# Fitting an antibody to an acidic loop on an ArsR regulator

A loop rich in carboxylates and prolines poses a mixed chemical problem. Its charged groups need partners to replace the water they lose on burial, while its proline rings offer nonpolar surface close by. Here an antibody Fv faces such a loop, and a neighboring stretch with basic residues, on an ArsR family transcriptional regulator from Burkholderiales.

Target sequence: MPLLRVLEVLANAQRLEILRKLKTPGSFPPQDEGDPLVDGVCVSSIQEGQGLAFSTTSKYLADLASVGLVTVKRAGRWSYYRRDERAIAALAKRMAREL

Starting Fv: VH: QVQLVQSGAEVKKPGASVKVSCKAFGYTFTDHAIHWVRQAPGQGLEWVGWINPDAGRTNYAQKFQGRVTMTRDTSISTAYMELSRLRSDDTAVYYCARGVREGGRRIPGAYWGQGTMVTVSS VL: DIQMTQSPSSVSASVGDRVTIACRASQSVSNWLNWYQQRPGKAPQLLIYAASNLFSGVPSRFSGSGSGTDFTLTINSLQPEDFATYYCQQLFTSPRTFGGGTKLEIK

A model of the two together, with the target as the first chain:
Amino acid sequence: MPLLRVLEVLANAQRLEILRKLKTPGSFPPQDEGDPLVDGVCVSSIQEGQGLAFSTTSKYLADLASVGLVTVKRAGRWSYYRRDERAIAALAKRMAREL
Amino acid sequence: QVQLVQSGAEVKKPGASVKVSCKAFGYTFTDHAIHWVRQAPGQGLEWVGWINPDAGRTNYAQKFQGRVTMTRDTSISTAYMELSRLRSDDTAVYYCARGVREGGRRIPGAYWGQGTMVTVSS
Amino acid sequence: DIQMTQSPSSVSASVGDRVTIACRASQSVSNWLNWYQQRPGKAPQLLIYAASNLFSGVPSRFSGSGSGTDFTLTINSLQPEDFATYYCQQLFTSPRTFGGGTKLEIK
């Protein structure tokens, strides 16, 4: 994954905020579907927590996933998002090495 | 009108199992998780776990892990909680509950069943 | 697990009094805290969600406040129907634990 592409995805205040809040999944509004710590945070809880339209929320989460910073788990009609802590740690090391 | 109707009272001996039902009315059953909460006589409320009826996913409080099983039958809009290897301190009223959506906001704990008394005695 | 501590465990009050009930979490639960009323022999009923929001149909004499670890339920001008047991519940993480309850009795 080119570093420029990862940085382009991170260059958005809402996508950064989502990524930061996912450090503490319980900080999003309570979800009836899945446990945020076990399964991840569902799209509707992220939407509610950010005050965004559903389509915008889905797009931002897909953008973060496309560069490997979050993972998605699907169960029925529900999608659950979680930070990929290994990928984020690797990005930090890559930035220190290449910049 | 949203309603949760639970099965009737049960008397069980120690070591047996009990299966409590919770039938949903007035909404699309698969849209909302069902939470189970119990209350021993004269005591407070204790969260047991939840089931998401859409995918059948569950989460149990650690205290009940290995003894509780939550299931559902979407064809009859019914959730179940089964508790095995019963002992006298499992004597309680067992409630099912769900949330509601108002103004695009999810509000947990809005609707409760009437409760099911389970008595475990020798 | 997050422990929820309610105080007092019971309170005696008269019709018309103002009563405050406290709930403390063992770690931050943000504002994801519900308050319930339970009358004898009945299922709990939701009063307050997300710390301070009044649920539909609940009288305005009930109010909630707090965030993080310290929360309060206030009942202004008690009515005869308010003599019941009150529970807080955190919804921040599983298990969604309850406080031990506060019994409000007529003086």

Antibody residues are marked HC (heavy chain) or LC (light chain), and unmarked residues belong to the target. Numbering runs sequentially along each chain. All structures and binding effects are computed estimates, and none has been tested at the bench. Each design is made from, and compared with, the baseline, the best design so far.

## 1. HC G99Y and HC R105N

Combining HC G99Y with HC R105N gives a large predicted loss. In the baseline's CDR-H3, HC Gly99 only grazes target Asp32, and HC Arg105 just reaches target Glu48. The mutant cannot be placed reliably, so its contacts are unknown. Tyrosine may be too bulky for a glycine site, but either mutation could be responsible.

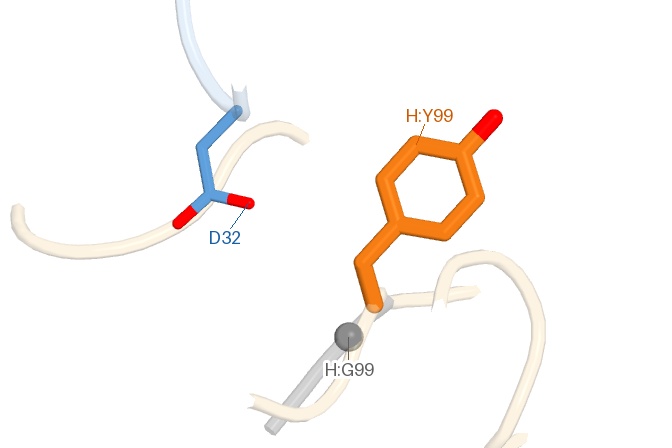
HC G99Y beside target Asp32, with the old side chain in gray, the new one in orange and the target in blue. Dashes in these pictures mark polar contacts in a single prediction; the text goes by what most predictions agree on, which may be fewer bonds.

## 2. HC A33R and HC R105H

With HC A33R and HC R105H, predicted binding is much weaker. HC Ala33, in CDR-H1, rests against Asp32. Arginine would complement that charge but may not fit, while histidine shortens the reach toward Glu48. With no dependable model of the complex, both ideas remain conjecture.

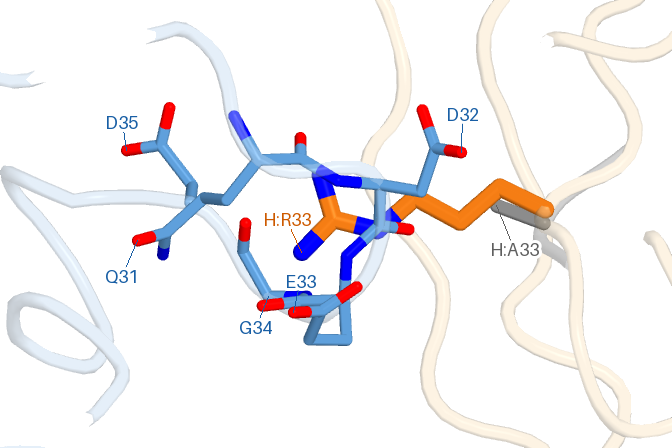
HC A33R laid onto the baseline's pose, with target residues Gln31 to Asp35.

## 3. HC W50S and LC F92H

HC W50S and LC F92H make the Fv less likely to bind, by the model. HC Trp50 in CDR-H2 lies against Gly34 and Asp35, and LC Phe92 in CDR-L3 covers Thr24 and Gly26. The mutant's placement is uncertain, but smaller, more polar side chains probably give up useful packing.

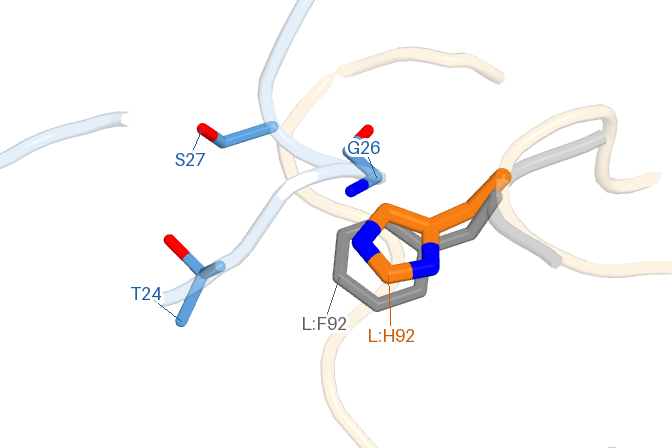
LC F92H near target Thr24, Gly26 and Ser27.

## 4. HC A33D and HC G99L

A large predicted loss follows HC A33D with HC G99L. Both original residues are small and sit beside Asp32. No trustworthy binding arrangement emerges, though repulsion between aspartates and crowding by leucine are both plausible causes.

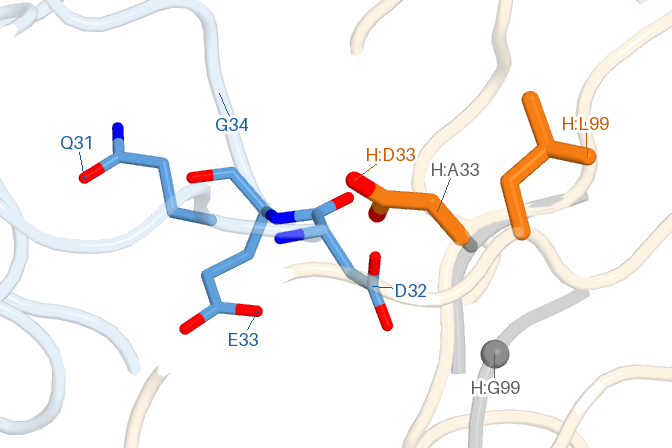
HC A33D and HC G99L laid onto the baseline's pose, with target residues Gln31 to Gly34.

## 5. HC R106L

With HC R106L, predicted binding is much stronger, and this design becomes the baseline. HC Arg106, in CDR-H3, forms a salt bridge with Glu33 and hydrogen bonds to Ser44 and the Pro30 backbone. Leucine keeps only the packing against Gln31 and Asp32, while neighboring HC Arg105 now settles against Glu48 in a salt bridge.

Burying arginine carries a cost in lost hydration, which its polar contacts here may not repay. Leucine probably fills the space more cheaply and may let its neighbor find a partner.

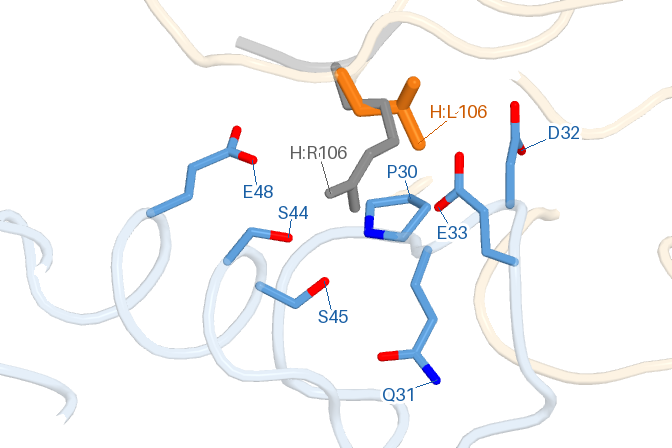
HC R106L among target residues Pro30 to Glu33, Ser44 and Glu48.

## 6. HC G99L

The modelled interface deteriorates sharply with HC G99L alone. Leucine, like glycine, hardly meets Asp32. Elsewhere, HC Arg105 loses its salt bridge to Glu48, HC Leu106 leaves Gln31, and HC Arg57 leaves Ala75. This suggests that glycine's small size or backbone freedom supports the shape of CDR-H3.

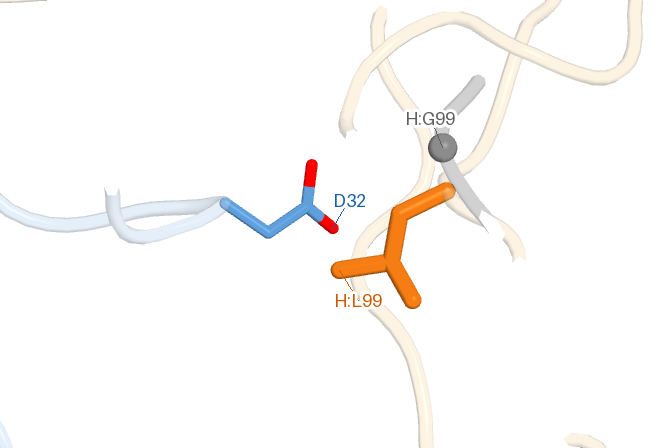
HC G99L beside target Asp32.

## 7. HC H32G and HC A33S

Together, HC H32G and HC A33S bring a predicted gain, and both are carried forward. Where alanine simply packs against Asp32 and Glu33, HC Ser33 hydrogen-bonds to Glu33 and, through its backbone, to Asp32. HC position 32 makes only glancing contact before and after.

LC Ser30 and LC Trp32 also gain packing on the loop, although HC Trp50 leaves Gly34 and HC Arg57 loses its salt bridge to Asp39. A compact hydroxyl group plausibly suits the acidic surroundings, but the two mutations' effects cannot be separated.

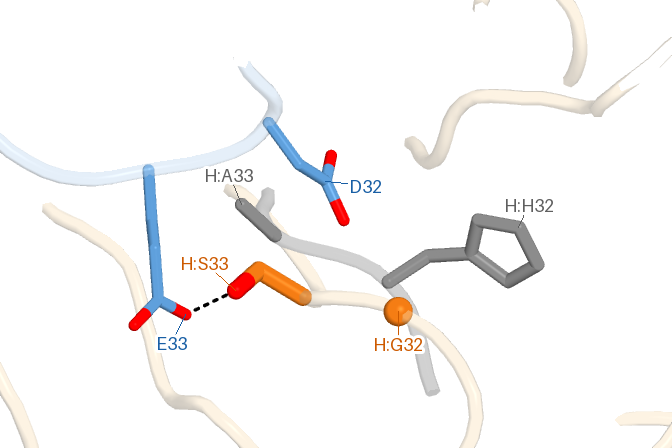
HC A33S and HC H32G with target Asp32 and Glu33.

## 8. LC S94K and LC R96N

LC S94K with LC R96N leaves the Fv far less likely to bind, by the model. In CDR-L3, LC Ser94 hydrogen-bonds to Asp35, and LC Arg96 to the backbone of Gln31 and Asp32. The lysine merely brushes Gly34 and Asp35, the asparagine finds no lasting partner, and HC His35 loses its bond to the Asp32 backbone. Placing a positive charge near an acid does not guarantee a salt bridge.

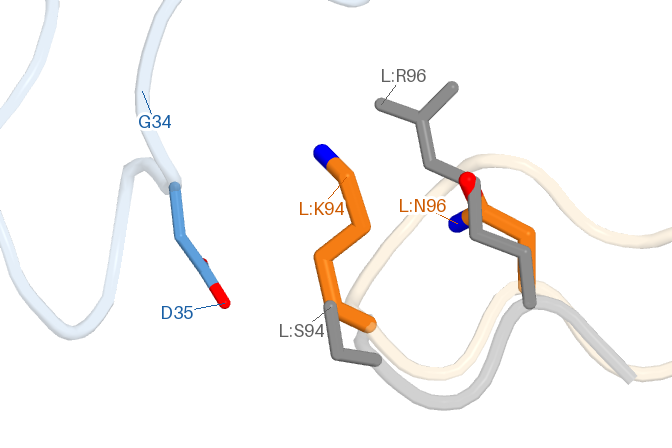
LC S94K and LC R96N near target Gly34 and Asp35, with the old binder laid onto the new pose.

## 9. HC V100T and LC S30H

The modelled interface improves with HC V100T and LC S30H, and both join the baseline. HC position 100 has no persistent target contact in either form, and LC His30, in CDR-L1, lies against Gly26 as serine does. LC Thr93 gains packing on Asp35, but LC Ser94 loses its hydrogen bond there, and HC Arg57 approaches the like-charged Lys73. These contacts do not readily explain the gain.

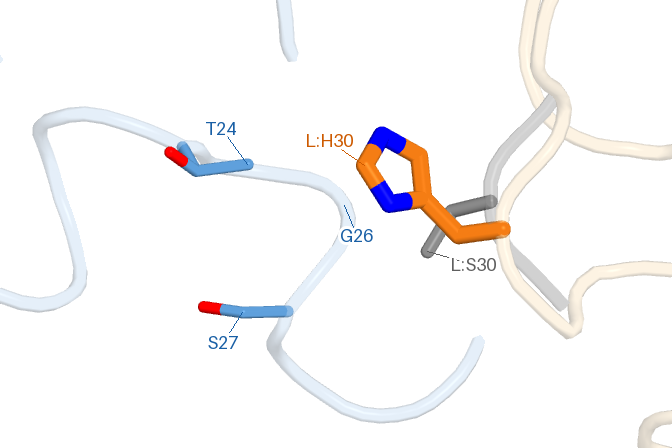
LC S30H near target Thr24, Gly26 and Ser27.

## 10. HC S33N and LC R96K

Pairing HC S33N with LC R96K makes predicted binding much weaker. HC Asn33 engages Asp32 more closely but gives up serine's hydrogen bond to Glu33. LC Lys96 forms a salt bridge with Asp35 in place of arginine's bonds to the Gln31 and Asp32 backbone. Lysine preserves the charge, but probably cannot reproduce arginine's flat array of hydrogen-bond donors.

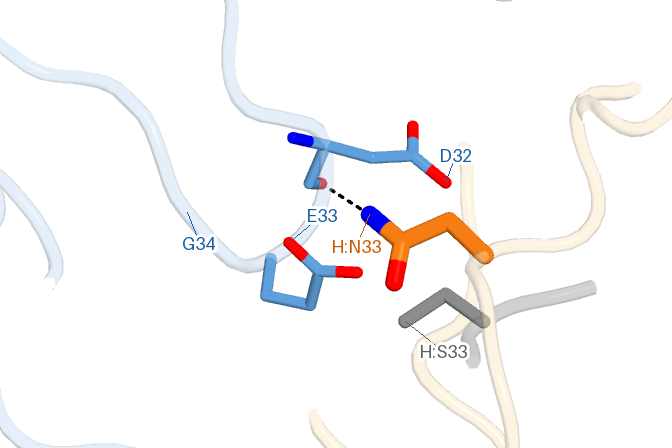
HC S33N with target Asp32, Glu33 and Gly34.

## 11. HC T30V

HC T30V leaves predicted binding essentially unchanged, so the baseline keeps threonine. This CDR-H1 position hydrogen-bonds to Arg77 through its backbone, as valine also does. That may be why the hydroxyl group matters little.

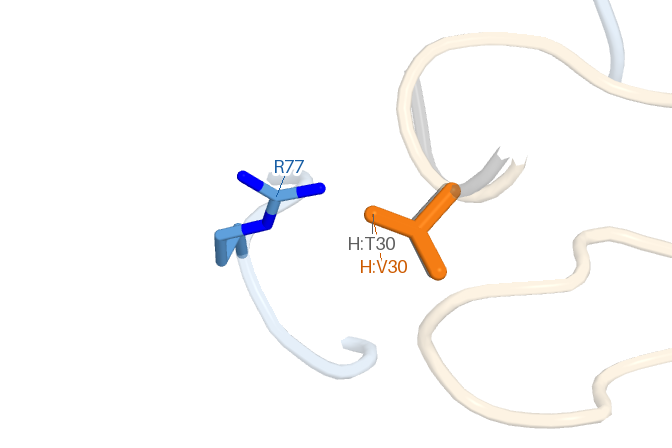
HC T30V beside target Arg77.

## 12. HC G32H and LC R96D

The result of HC G32H with LC R96D is a predicted loss. The restored histidine makes a hydrogen bond to Asp32 that glycine lacks. However, LC Asp96 loses arginine's hold on the target backbone, and HC Leu106 slips off Asp32. A carboxylate cannot donate hydrogen bonds to backbone carbonyls, and may also be repelled by this acidic loop.

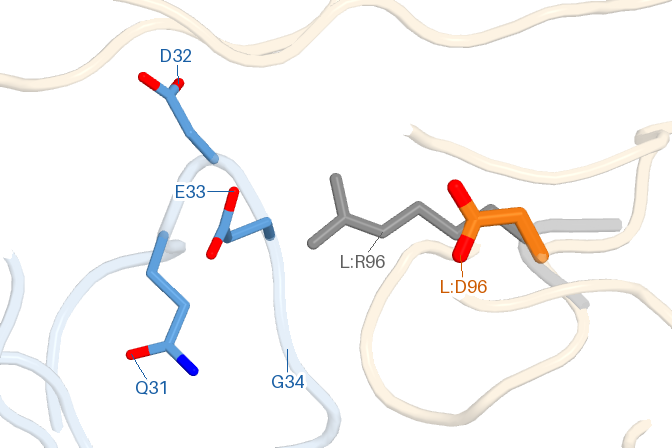
LC R96D with target residues Gln31 to Gly34.

## 13. LC S94Y

With LC S94Y, the modelled interface deteriorates greatly. Serine now only skims Asp35, whereas tyrosine lies along Glu33, Gly34 and Asp35 and adds hydrogen bonds. Across the interface, HC Arg57 gains a bond to the Ala75 backbone, but HC Asp54 loses its packing and backbone hydrogen bond with Arg77. The large ring may win its local contacts by shifting the overall fit.

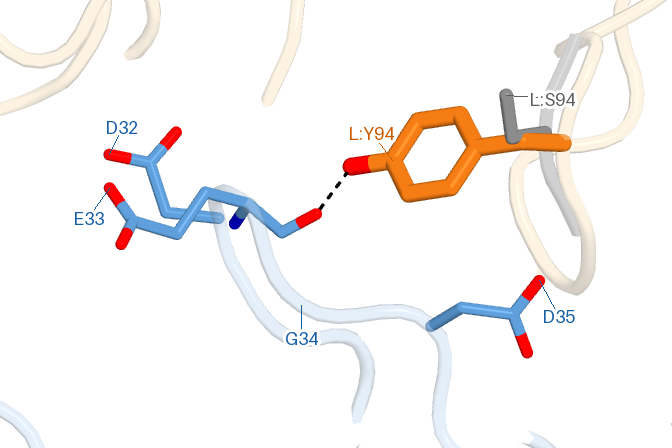
LC S94Y with target residues Asp32 to Asp35.

## 14. HC A55D and LC F92N

HC A55D and LC F92N produce a large predicted loss. HC position 55 stays at the fringe of Ala75 and Gly76. LC Phe92 packs against Gly26, Pro36 and Leu37, a largely nonpolar patch that asparagine scarcely reaches. Losing that cover is a likely cause, though the new aspartate may also disturb adjacent HC Asp54, whose bond to the Arg77 backbone disappears.

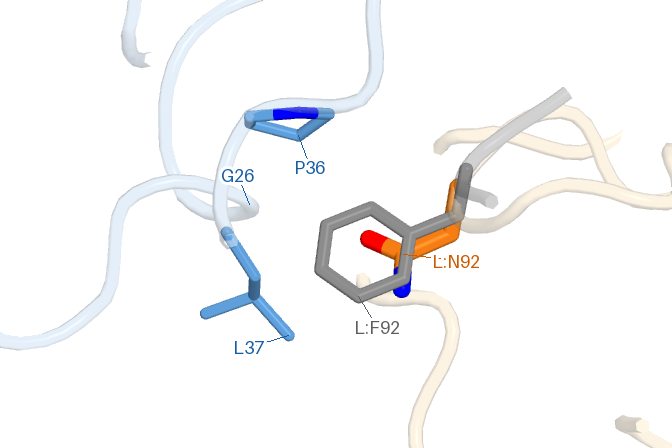
LC F92N with target Gly26, Pro36 and Leu37.

## 15. HC W50H

By the model, HC W50H makes the Fv much less likely to bind. Histidine trades tryptophan's packing on Glu33 and Gly34 for a hydrogen bond to Asp32. The salt bridges from HC Asp54 to Arg77 and from HC Arg57 to Glu33 also vanish, suggesting that the broad indole ring helps seat CDR-H2 against the target.

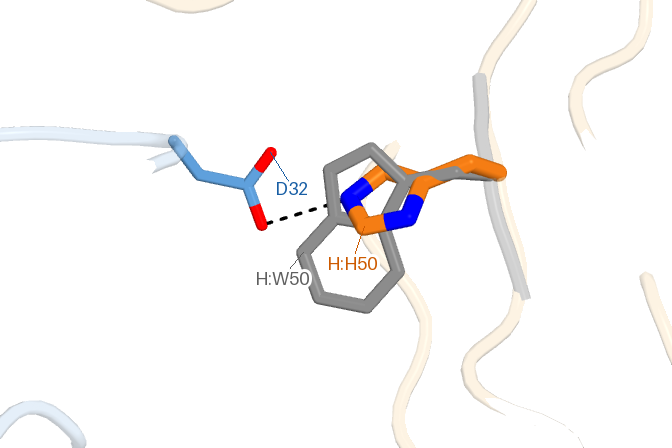
HC W50H beside target Asp32, with the old binder laid onto the new pose.

## 16. HC S33D and HC R57K

After HC S33D and HC R57K, predicted binding is far weaker. HC Asp33 puts a negative charge beside Glu33, where serine offers a hydrogen bond. HC Lys57 pairs with Asp39 but lacks arginine's salt bridge to Glu33, packing on Ala75 and hydrogen bond to Tyr80. Glu33 thus exchanges favorable partners for a like charge, which probably contributes to the loss.

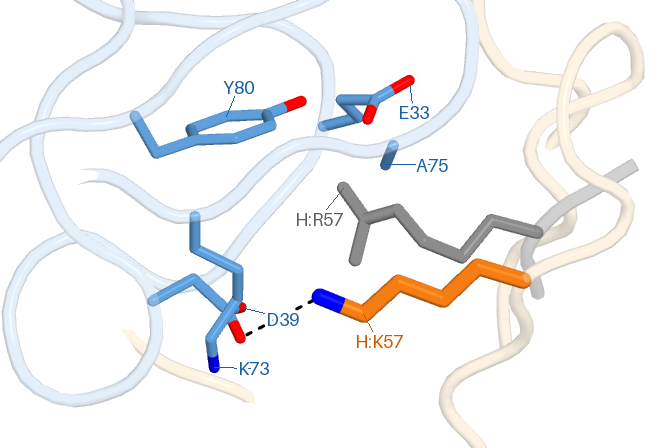
HC R57K with target Glu33, Asp39, Lys73, Ala75 and Tyr80.

## What this target wants from a binder

The best overall is design 9, which carries HC H32G, A33S, V100T and R106L with LC S30H. Its interface is modelled with confidence, and its predicted binding is much stronger than that of the starting Fv.

Final Fv: VH: QVQLVQSGAEVKKPGASVKVSCKAFGYTFTDGSIHWVRQAPGQGLEWVGWINPDAGRTNYAQKFQGRVTMTRDTSISTAYMELSRLRSDDTAVYYCARGTREGGRLIPGAYWGQGTMVTVSS VL: DIQMTQSPSSVSASVGDRVTIACRASQSVHNWLNWYQQRPGKAPQLLIYAASNLFSGVPSRFSGSGSGTDFTLTINSLQPEDFATYYCQQLFTSPRTFGGGTKLEIK

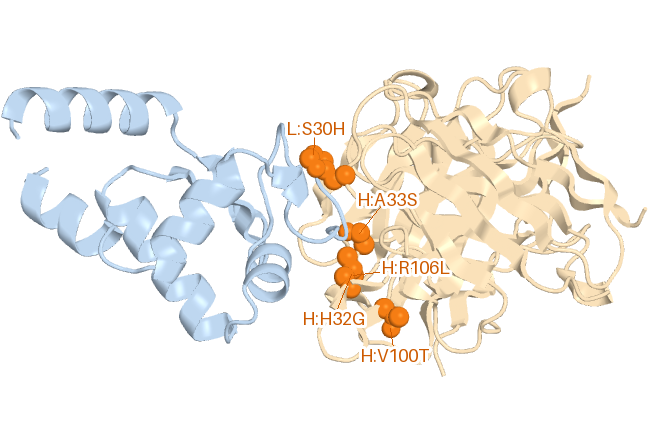
The whole final complex, with the target in pale blue, the binder in pale orange and side chains that differ from the start as orange spheres.

The predictions favor well-placed hydrogen-bond donors along target Gln31 to Glu33. LC Arg96 and HC His35 hold the backbone, while HC Ser33, HC Asn52 and HC Arg57 meet Glu33. Around this center, they favor complementary charges: HC Asp31 and HC Asp54 at Arg77, and HC Arg105 at Glu48.

They also favor broad aromatic surfaces against the loop, from HC Trp50, LC Phe92 and LC Trp32, the last covering Pro29, Pro30 and Pro36. Nonpolar leucine is preferred to arginine at HC position 106, and glycine to anything tried at HC position 99.

The models argue against bulk at HC position 99 or LC position 94, and against a smaller ring at HC position 50. Paired mutations suggest, less directly, avoiding large or acidic residues at HC position 33 and keeping LC Phe92 and LC Arg96. On this site, a new contact is worth having only if the rest of the modelled interface stays well seated.